A lone tyrosine marks one end of this site on the Nucleoporin Nup54 alpha-helical domain-containing protein of an unclassified Pseudogymnoascus. From it, a largely aliphatic helical surface runs to a histidine and a pair of arginines. All structures and effects described here come from comparing computed models, not from measurement.

Target sequence: MAGSSYPDAAAARQLRHRALVQIQTSLLRIVRLLRDNAIQREQSLHQEWALQRDYTLQLQDNLHQELELLGRIALPKERDRLQGLMYGTERLRAAIGQRRAEMQQHTGQLRAYVSALQMVEDLMTGNAVMSGLHGGTGTGPGGP

Starting minibinder, 64 residues: DEEERKRTKKHFKQLVKYLKDIRKTSDDKEDRRLARRLIRFIKALLKVEFGDDDDIDDDDDDDD

In silico complex, binder last:
Amino acid sequence: MAGSSYPDAAAARQLRHRALVQIQTSLLRIVRLLRDNAIQREQSLHQEWALQRDYTLQLQDNLHQELELLGRIALPKERDRLQGLMYGTERLRAAIGQRRAEMQQHTGQLRAYVSALQMVEDLMTGNAVMSGLHGGTGTGPGGP
Amino acid sequence: DEEERKRTKKHFKQLVKYLKDIRKTSDDKEDRRLARRLIRFIKALLKVEFGDDDDIDDDDDDDD
């Protein structure tokens, strides 16, 4: 049986092939981790903004109701103070609108980044899918 | 942070050099094809992470 009469060359080829597969696997893992991290950051931004918005709106609604009641019986000095407080709550509502725009900009940047990373991943896996259709990708890269 | 990014970029460039050597010298057609795909992958990733980078310009994109 002379098929293995060149063990050094065959071992070198196998070692090289394993290194290439490891490189592919590591690169895909890196891209997927970067993508998942960006998705998690986007979800955190949405959650933080939604909590801030809801809290501020609730405070504004509560304060507005109290100020309206006090305004009906308030002395002139008290009415001026109440007007200042109501103005402050309206500024909080405007700040929510500005914060929403900032969040939407950050979210748009994160979504563009996620799309770019997906295109990078598709460059590698899309070639494998086109050549093997389905099961072929499981033999070459080794998974996951 | 910026120094770590430069080091990472340098490591990817070194990896591209290794892959180009395999593509030119390996006697296994599947390994050459895989090395070419990995080079394209790394170039696309570097473009996403660091912007356009003409240091890794691939001069052998005429063949698969």

The binder meets the site with two helices and their connecting loop. Each design is built on the reference, the best sequence so far, which is initially the starting one. Swaps always name binder residues.

The first design, A35S+L45N+E49F, alters helix 2, where A35 grazes target L20, L45 rests on target V31, and E49 lies against target Y113 and hydrogen-bonds to it. With these swaps in the sequence, predicted affinity is far lower. No reliable pose emerges, possibly because a nonpolar contact and a hydrogen bond are removed together.

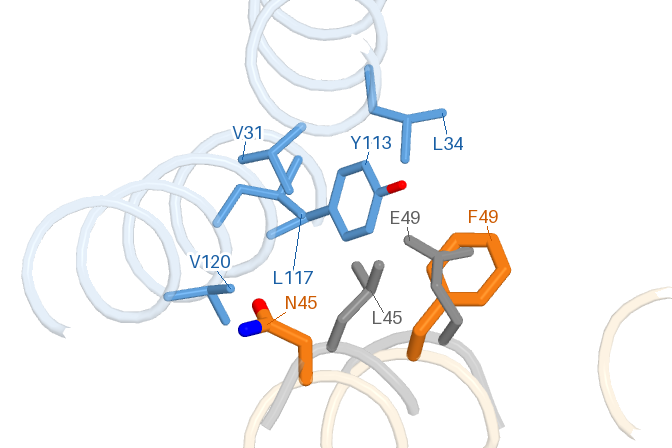
E49F and L45N overlaid on the reference pose near target V31 and Y113, with old side chains gray, new ones orange and target residues blue. Here and below, any dashes link polar atoms that lie close in one sampled model; a bond that most other predictions lack is treated as absent in the text.

In L34I+A35M+E49A, the outgoing L34 and A35 border target L20, and E49 is the partner of target Y113. This binder is predicted to underperform the reference by a wide margin. Its placement is uncertain; alanine cannot keep the hydrogen bond, and methionine may crowd a tight space.

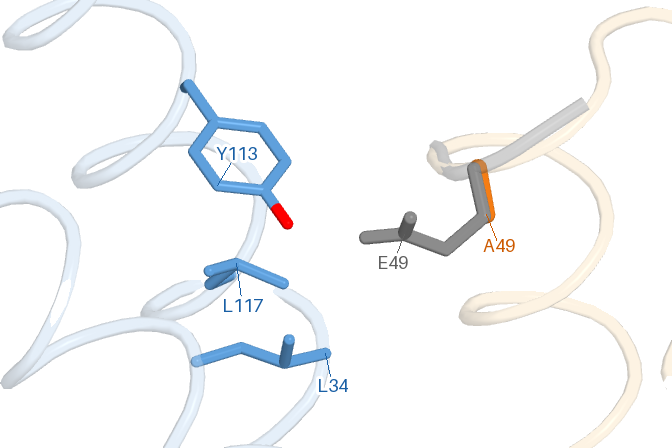
E49A overlaid on the reference pose, with target L34, Y113 and L117.

R37L+L38M+V48T replaces R37, which brushes target M124; L38, seated among target L20, I23, Q24 and M124; and V48, against target Y113, A116 and L117. Binding is likely looser than in the reference. M38 adds target L27 and E49 reaches target L34, but T48 loses target A116, suggesting that a hydroxyl suits this nonpolar patch poorly.

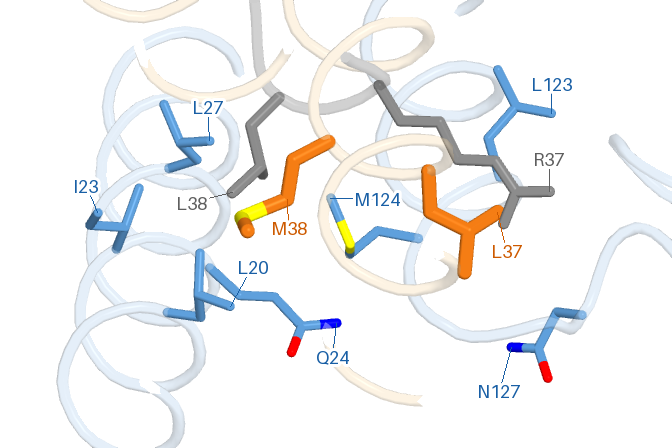
L38M and R37L, with target L20, I23, Q24, L27, L123 and M124.

E4Q changes a helix 1 residue that has no persistent contact with the target. Versus the reference, it is probably an equally good binder. Q4 also stays clear of the interface, so this charge appears unimportant.

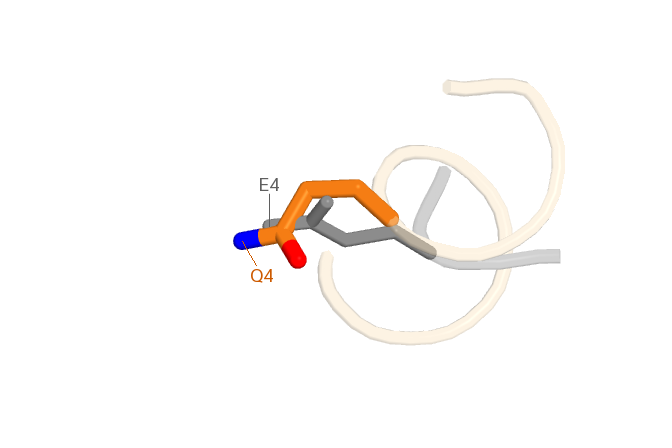
E4Q, with no target residue near enough to draw.

R37K exchanges one basic side chain for another where arginine only skims target M124. The swap is computed to be binding-neutral and is not kept. K37 leans on target M124 and hydrogen-bonds to its backbone, and E49 meets target L34, yet these contacts bring no evident gain.

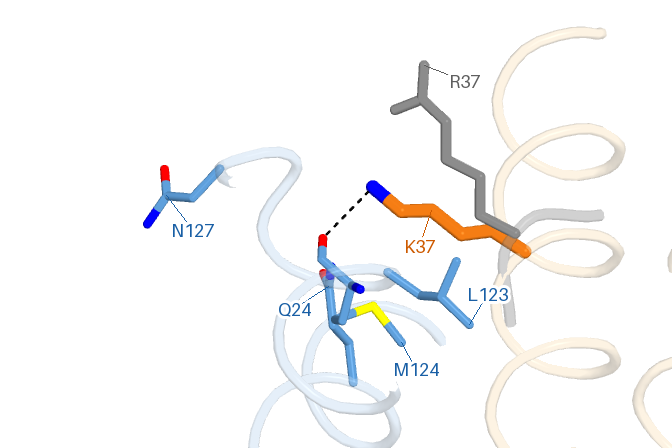
R37K, with target Q24, L123, M124 and N127.

R40T+F41Y+A44D centers on F41, which contacts target L27, V31, V120 and M124; R40 and A44 lightly touch target L123, and A44 also target V120. Once these swaps are made, affinity is expected to be much lower. The model finds no dependable pose, perhaps because a hydroxyl and a carboxylate are costly to bury against nonpolar residues.

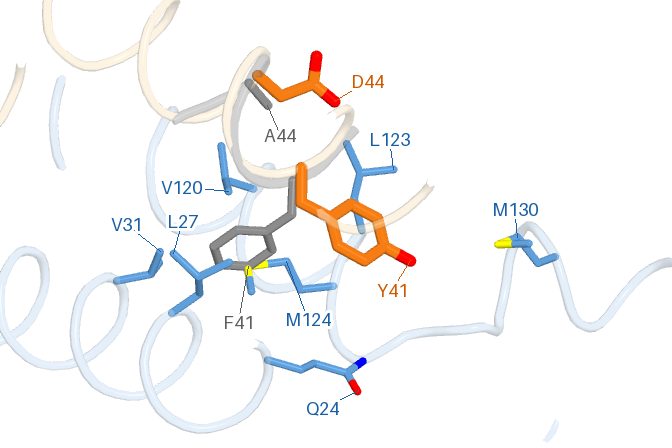
F41Y and A44D, with target L27, V31, V120, L123 and M124.

D31K reverses the charge of a helix 2 residue that hydrogen-bonds to target H17 and sits against it and target L20. The modelled binder falls far short of the reference. This swap alone leaves the pose unresolved. Lysine probably forfeits the bond and brings positive charge close to target R13 and R16.

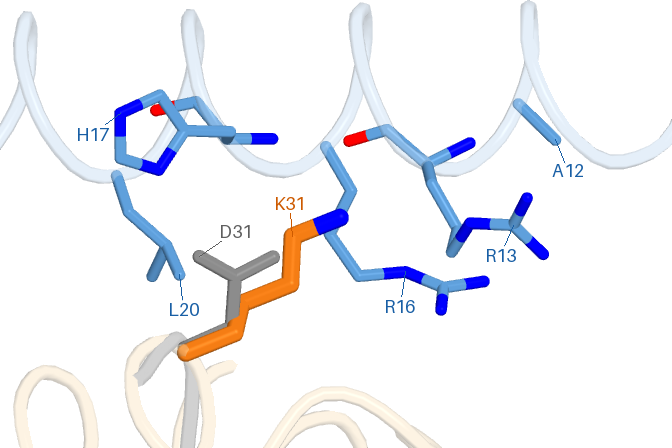
D31K overlaid on the reference pose, with target R13, R16, H17 and L20.

D31E+L38S+A44V lengthens the acid facing target H17, replaces the leucine on target L20 and I23, and enlarges the alanine near target V120. Binding is likely much looser. No trustworthy pose is obtained despite the conserved charge; serine may leave a gap in the central packing, though its effect is not isolated.

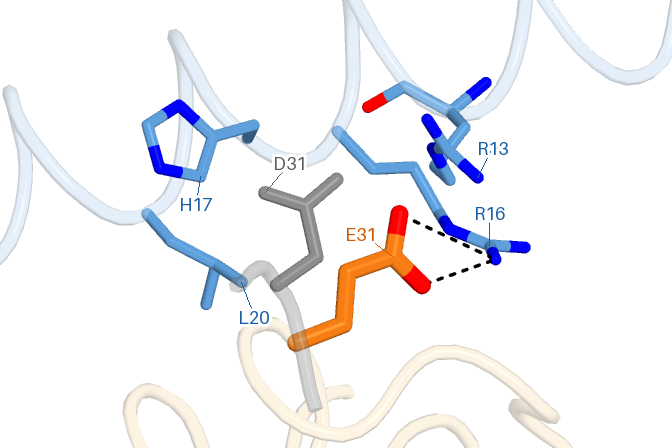
D31E, with target R13, R16, H17 and L20.

I22V+F41R+E49V alters I22, a helix 1 contact for target R16 and L20, along with the ring beside target V120 and the acid bonded to target Y113. This variant is probably a weaker binder than the reference. V22 loses target L20, V49 barely reaches target Y113, and L38 leaves target M124. R41 retains target M124 and hydrogen-bonds to the backbone of target L123, apparently too little compensation.

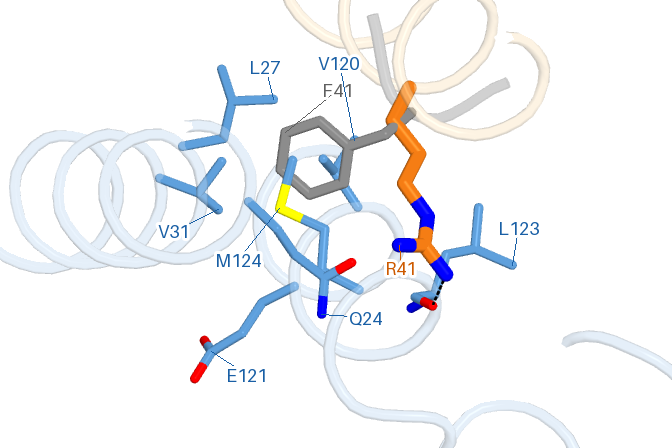
F41R, with target L27, V31, V120, L123 and M124.

L15H+L45N+E49Q changes the residues lying on target I23, V31 and Y113, respectively. Applied to the reference, it strongly disfavors predicted binding. The binder cannot be placed with confidence. Both designs containing L45N behave this way, consistent with a need for nonpolar character there, although both also alter E49.

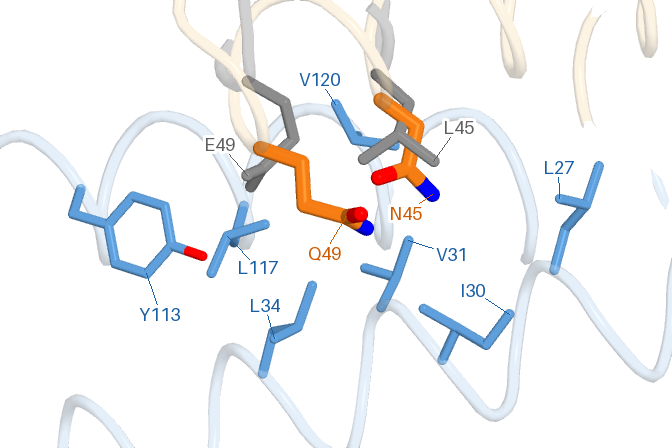
L45N and E49Q, with target V31, L34, Y113, L117 and V120.

D31S+L38W+A44V again changes the partner of target H17, the leucine on target L20 and I23, and the alanine near target V120. With it, computed affinity drops sharply. No convincing pose remains; tryptophan may be too bulky, and serine lacks the aspartate's charge.

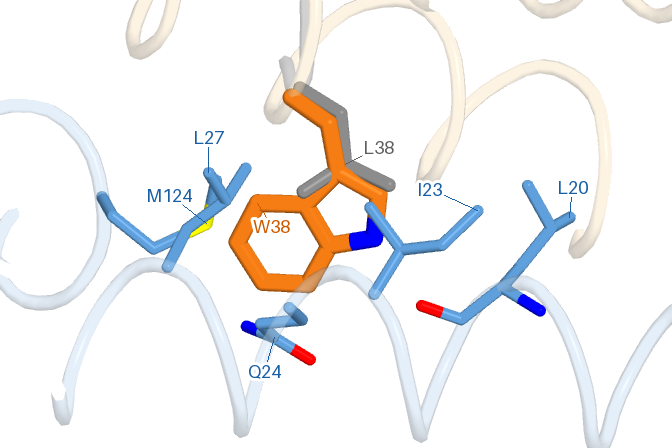
L38W overlaid on the reference pose, with target L20, I23, Q24, L27 and M124.

A44W+L45M+V48Y changes the stretch of helix 2 facing target V120, V31 and the Y113 patch. The binder is expected to trail the reference badly. W44 takes over target Y113, A116 and L117, Y48 has no stable contact, and M45 only grazes target I30 and L34. Binder F12, I22 and L38 also lose partners, suggesting that the large rings shift the whole binder.

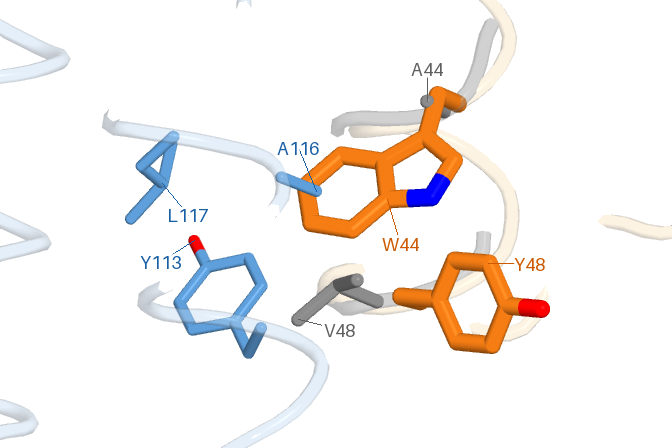
V48Y and A44W, with the old binder overlaid on the new pose beside target Y113, A116 and L117.

L15Q+L34Y+V48I replaces L15 on target I23, L34 on target L20, and V48 on target Y113, A116 and L117. Binding is predicted to be tighter, and this design becomes the reference. Y34 spans target H17, L20, V21 and Q24 and hydrogen-bonds to the last, while I48 keeps the valine's partners and Q15 makes only glancing contact. Binder F12, L19 and F41 gain target I30, I23 and L123, respectively, while D31, L38 and F41 give up some packing. The tyrosine's broad ring and hydroxyl plausibly help, but no design isolates them.

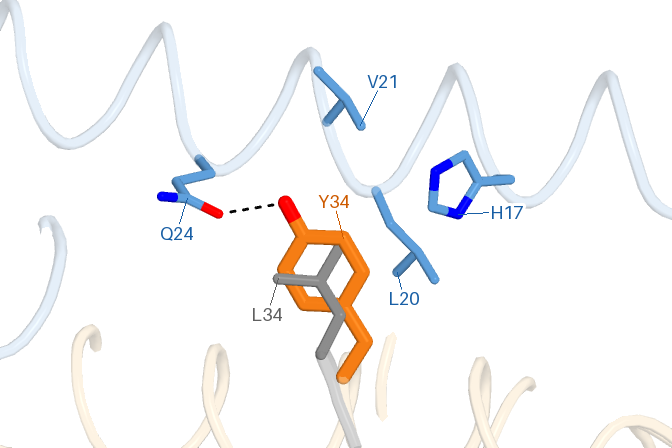
L34Y, with target H17, L20, V21 and Q24.

Y18F removes the hydroxyl from a helix 1 ring resting on target I23. Versus the new reference, the variant probably binds equally well, and Y18 stays. F18 touches target A19 and I23, so the ring seems to be the relevant part.

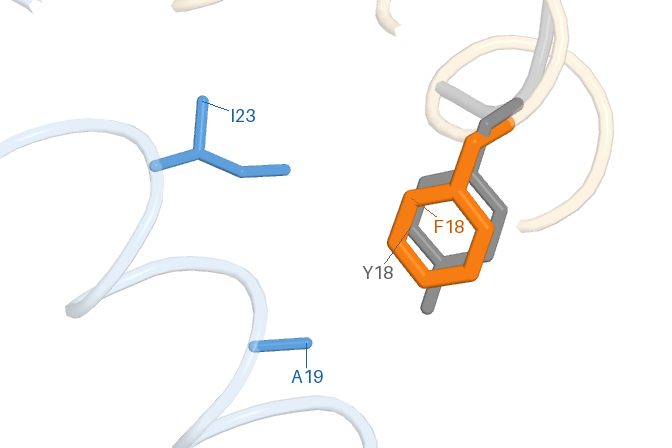
Y18F, with target A19 and I23.

F41A removes a ring that now lies against target L123 and M124. The swap favors binding in the model and is carried into the reference. A41 still touches target M124, D31 regains its packing against target H17, and I48 loses target L117. A small side chain may let helix 2 settle more comfortably, though the contacts alone do not explain the gain.

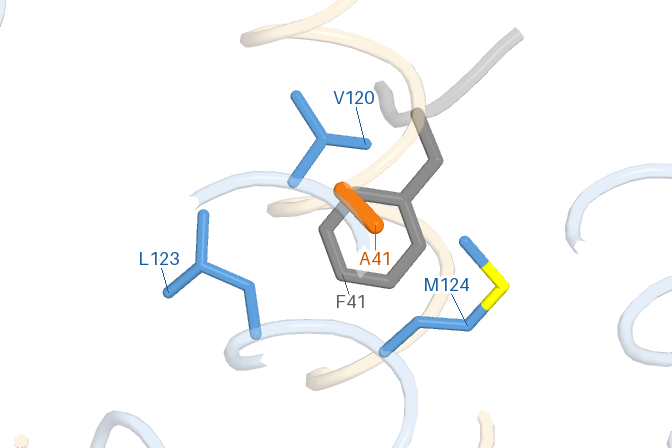
F41A, with target V120, L123 and M124.

A41R puts a long, charged side chain where alanine meets target M124. With this swap, predicted affinity is lower. R41 contacts target L123 and M124 and bonds to the former's backbone, but R37 loses its backbone bond to target M124 and D31 its packing on target H17. Bulk here may displace neighboring interactions.

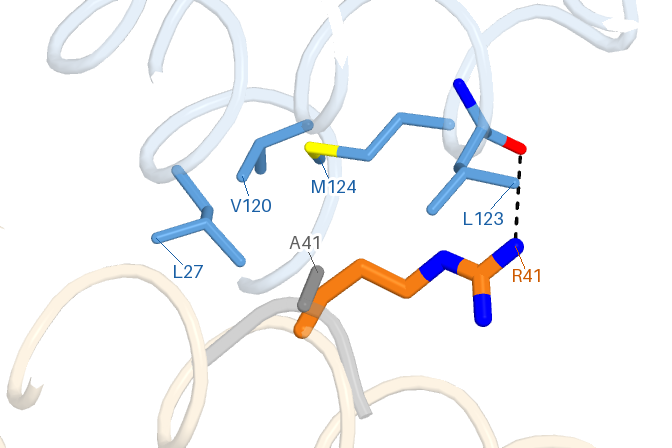
A41R, with target L27, V120, L123 and M124.

D28S+Y34L+A41F changes loop residue D28, against target R13, and restores the starting residues in place of Y34, bonded to target Q24, and A41, on target M124. The binder is predicted to underperform the reference. S28 loses steady contact, binder L34 reaches only target L20, and F12 and L19 lose target I30 and I23. F41 recovers broad nonpolar packing, which apparently does not offset these losses.

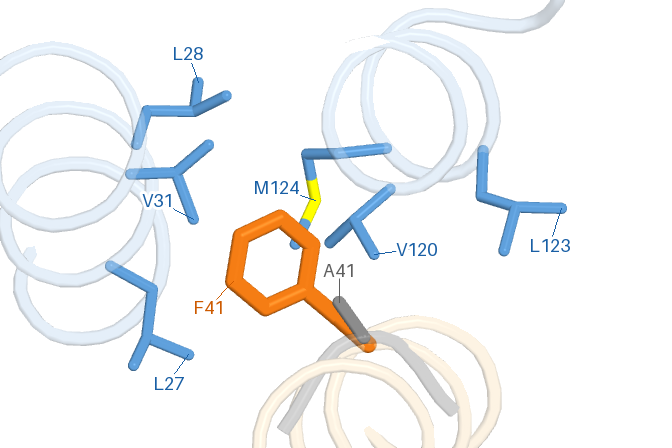
A41F, with target L27, V31, V120, L123 and M124.

The best design overall is L15Q+L34Y+F41A+V48I, predicted to bind far better than the start through a confidently modelled interface.

Final sequence: DEEERKRTKKHFKQQVKYLKDIRKTSDDKEDRRYARRLIRAIKALLKIEFGDDDDIDDDDDDDD

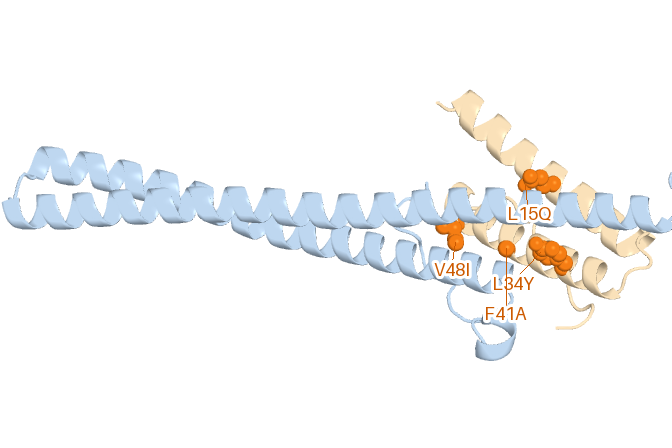
The final complex, with the target pale blue, the binder pale orange and side chains that differ from the start as orange spheres.

The predictions favor a nonpolar middle held between acidic ends. At one end, binder D27 forms salt bridges with target R13 and R16, D28 lies against target R13, and D31 hydrogen-bonds to target H17; at the other, binder E49 bonds to target Y113. Between them, aromatic residues at binder positions 12 and 18 and aliphatic ones at 19, 22, 38, 42 and 45 cover the target helix from A19 to V31, while a branched aliphatic residue at 48 meets target Y113 and A116. The models also favor alanine at binder position 41, accept arginine or lysine at 37 and, on evidence from combined swaps, prefer tyrosine at 34. They argue against lysine at 31 and bulk at 41 and, less certainly, against polar residues at 38, 44, 45 and 48 or large rings at 38, 44 and 48.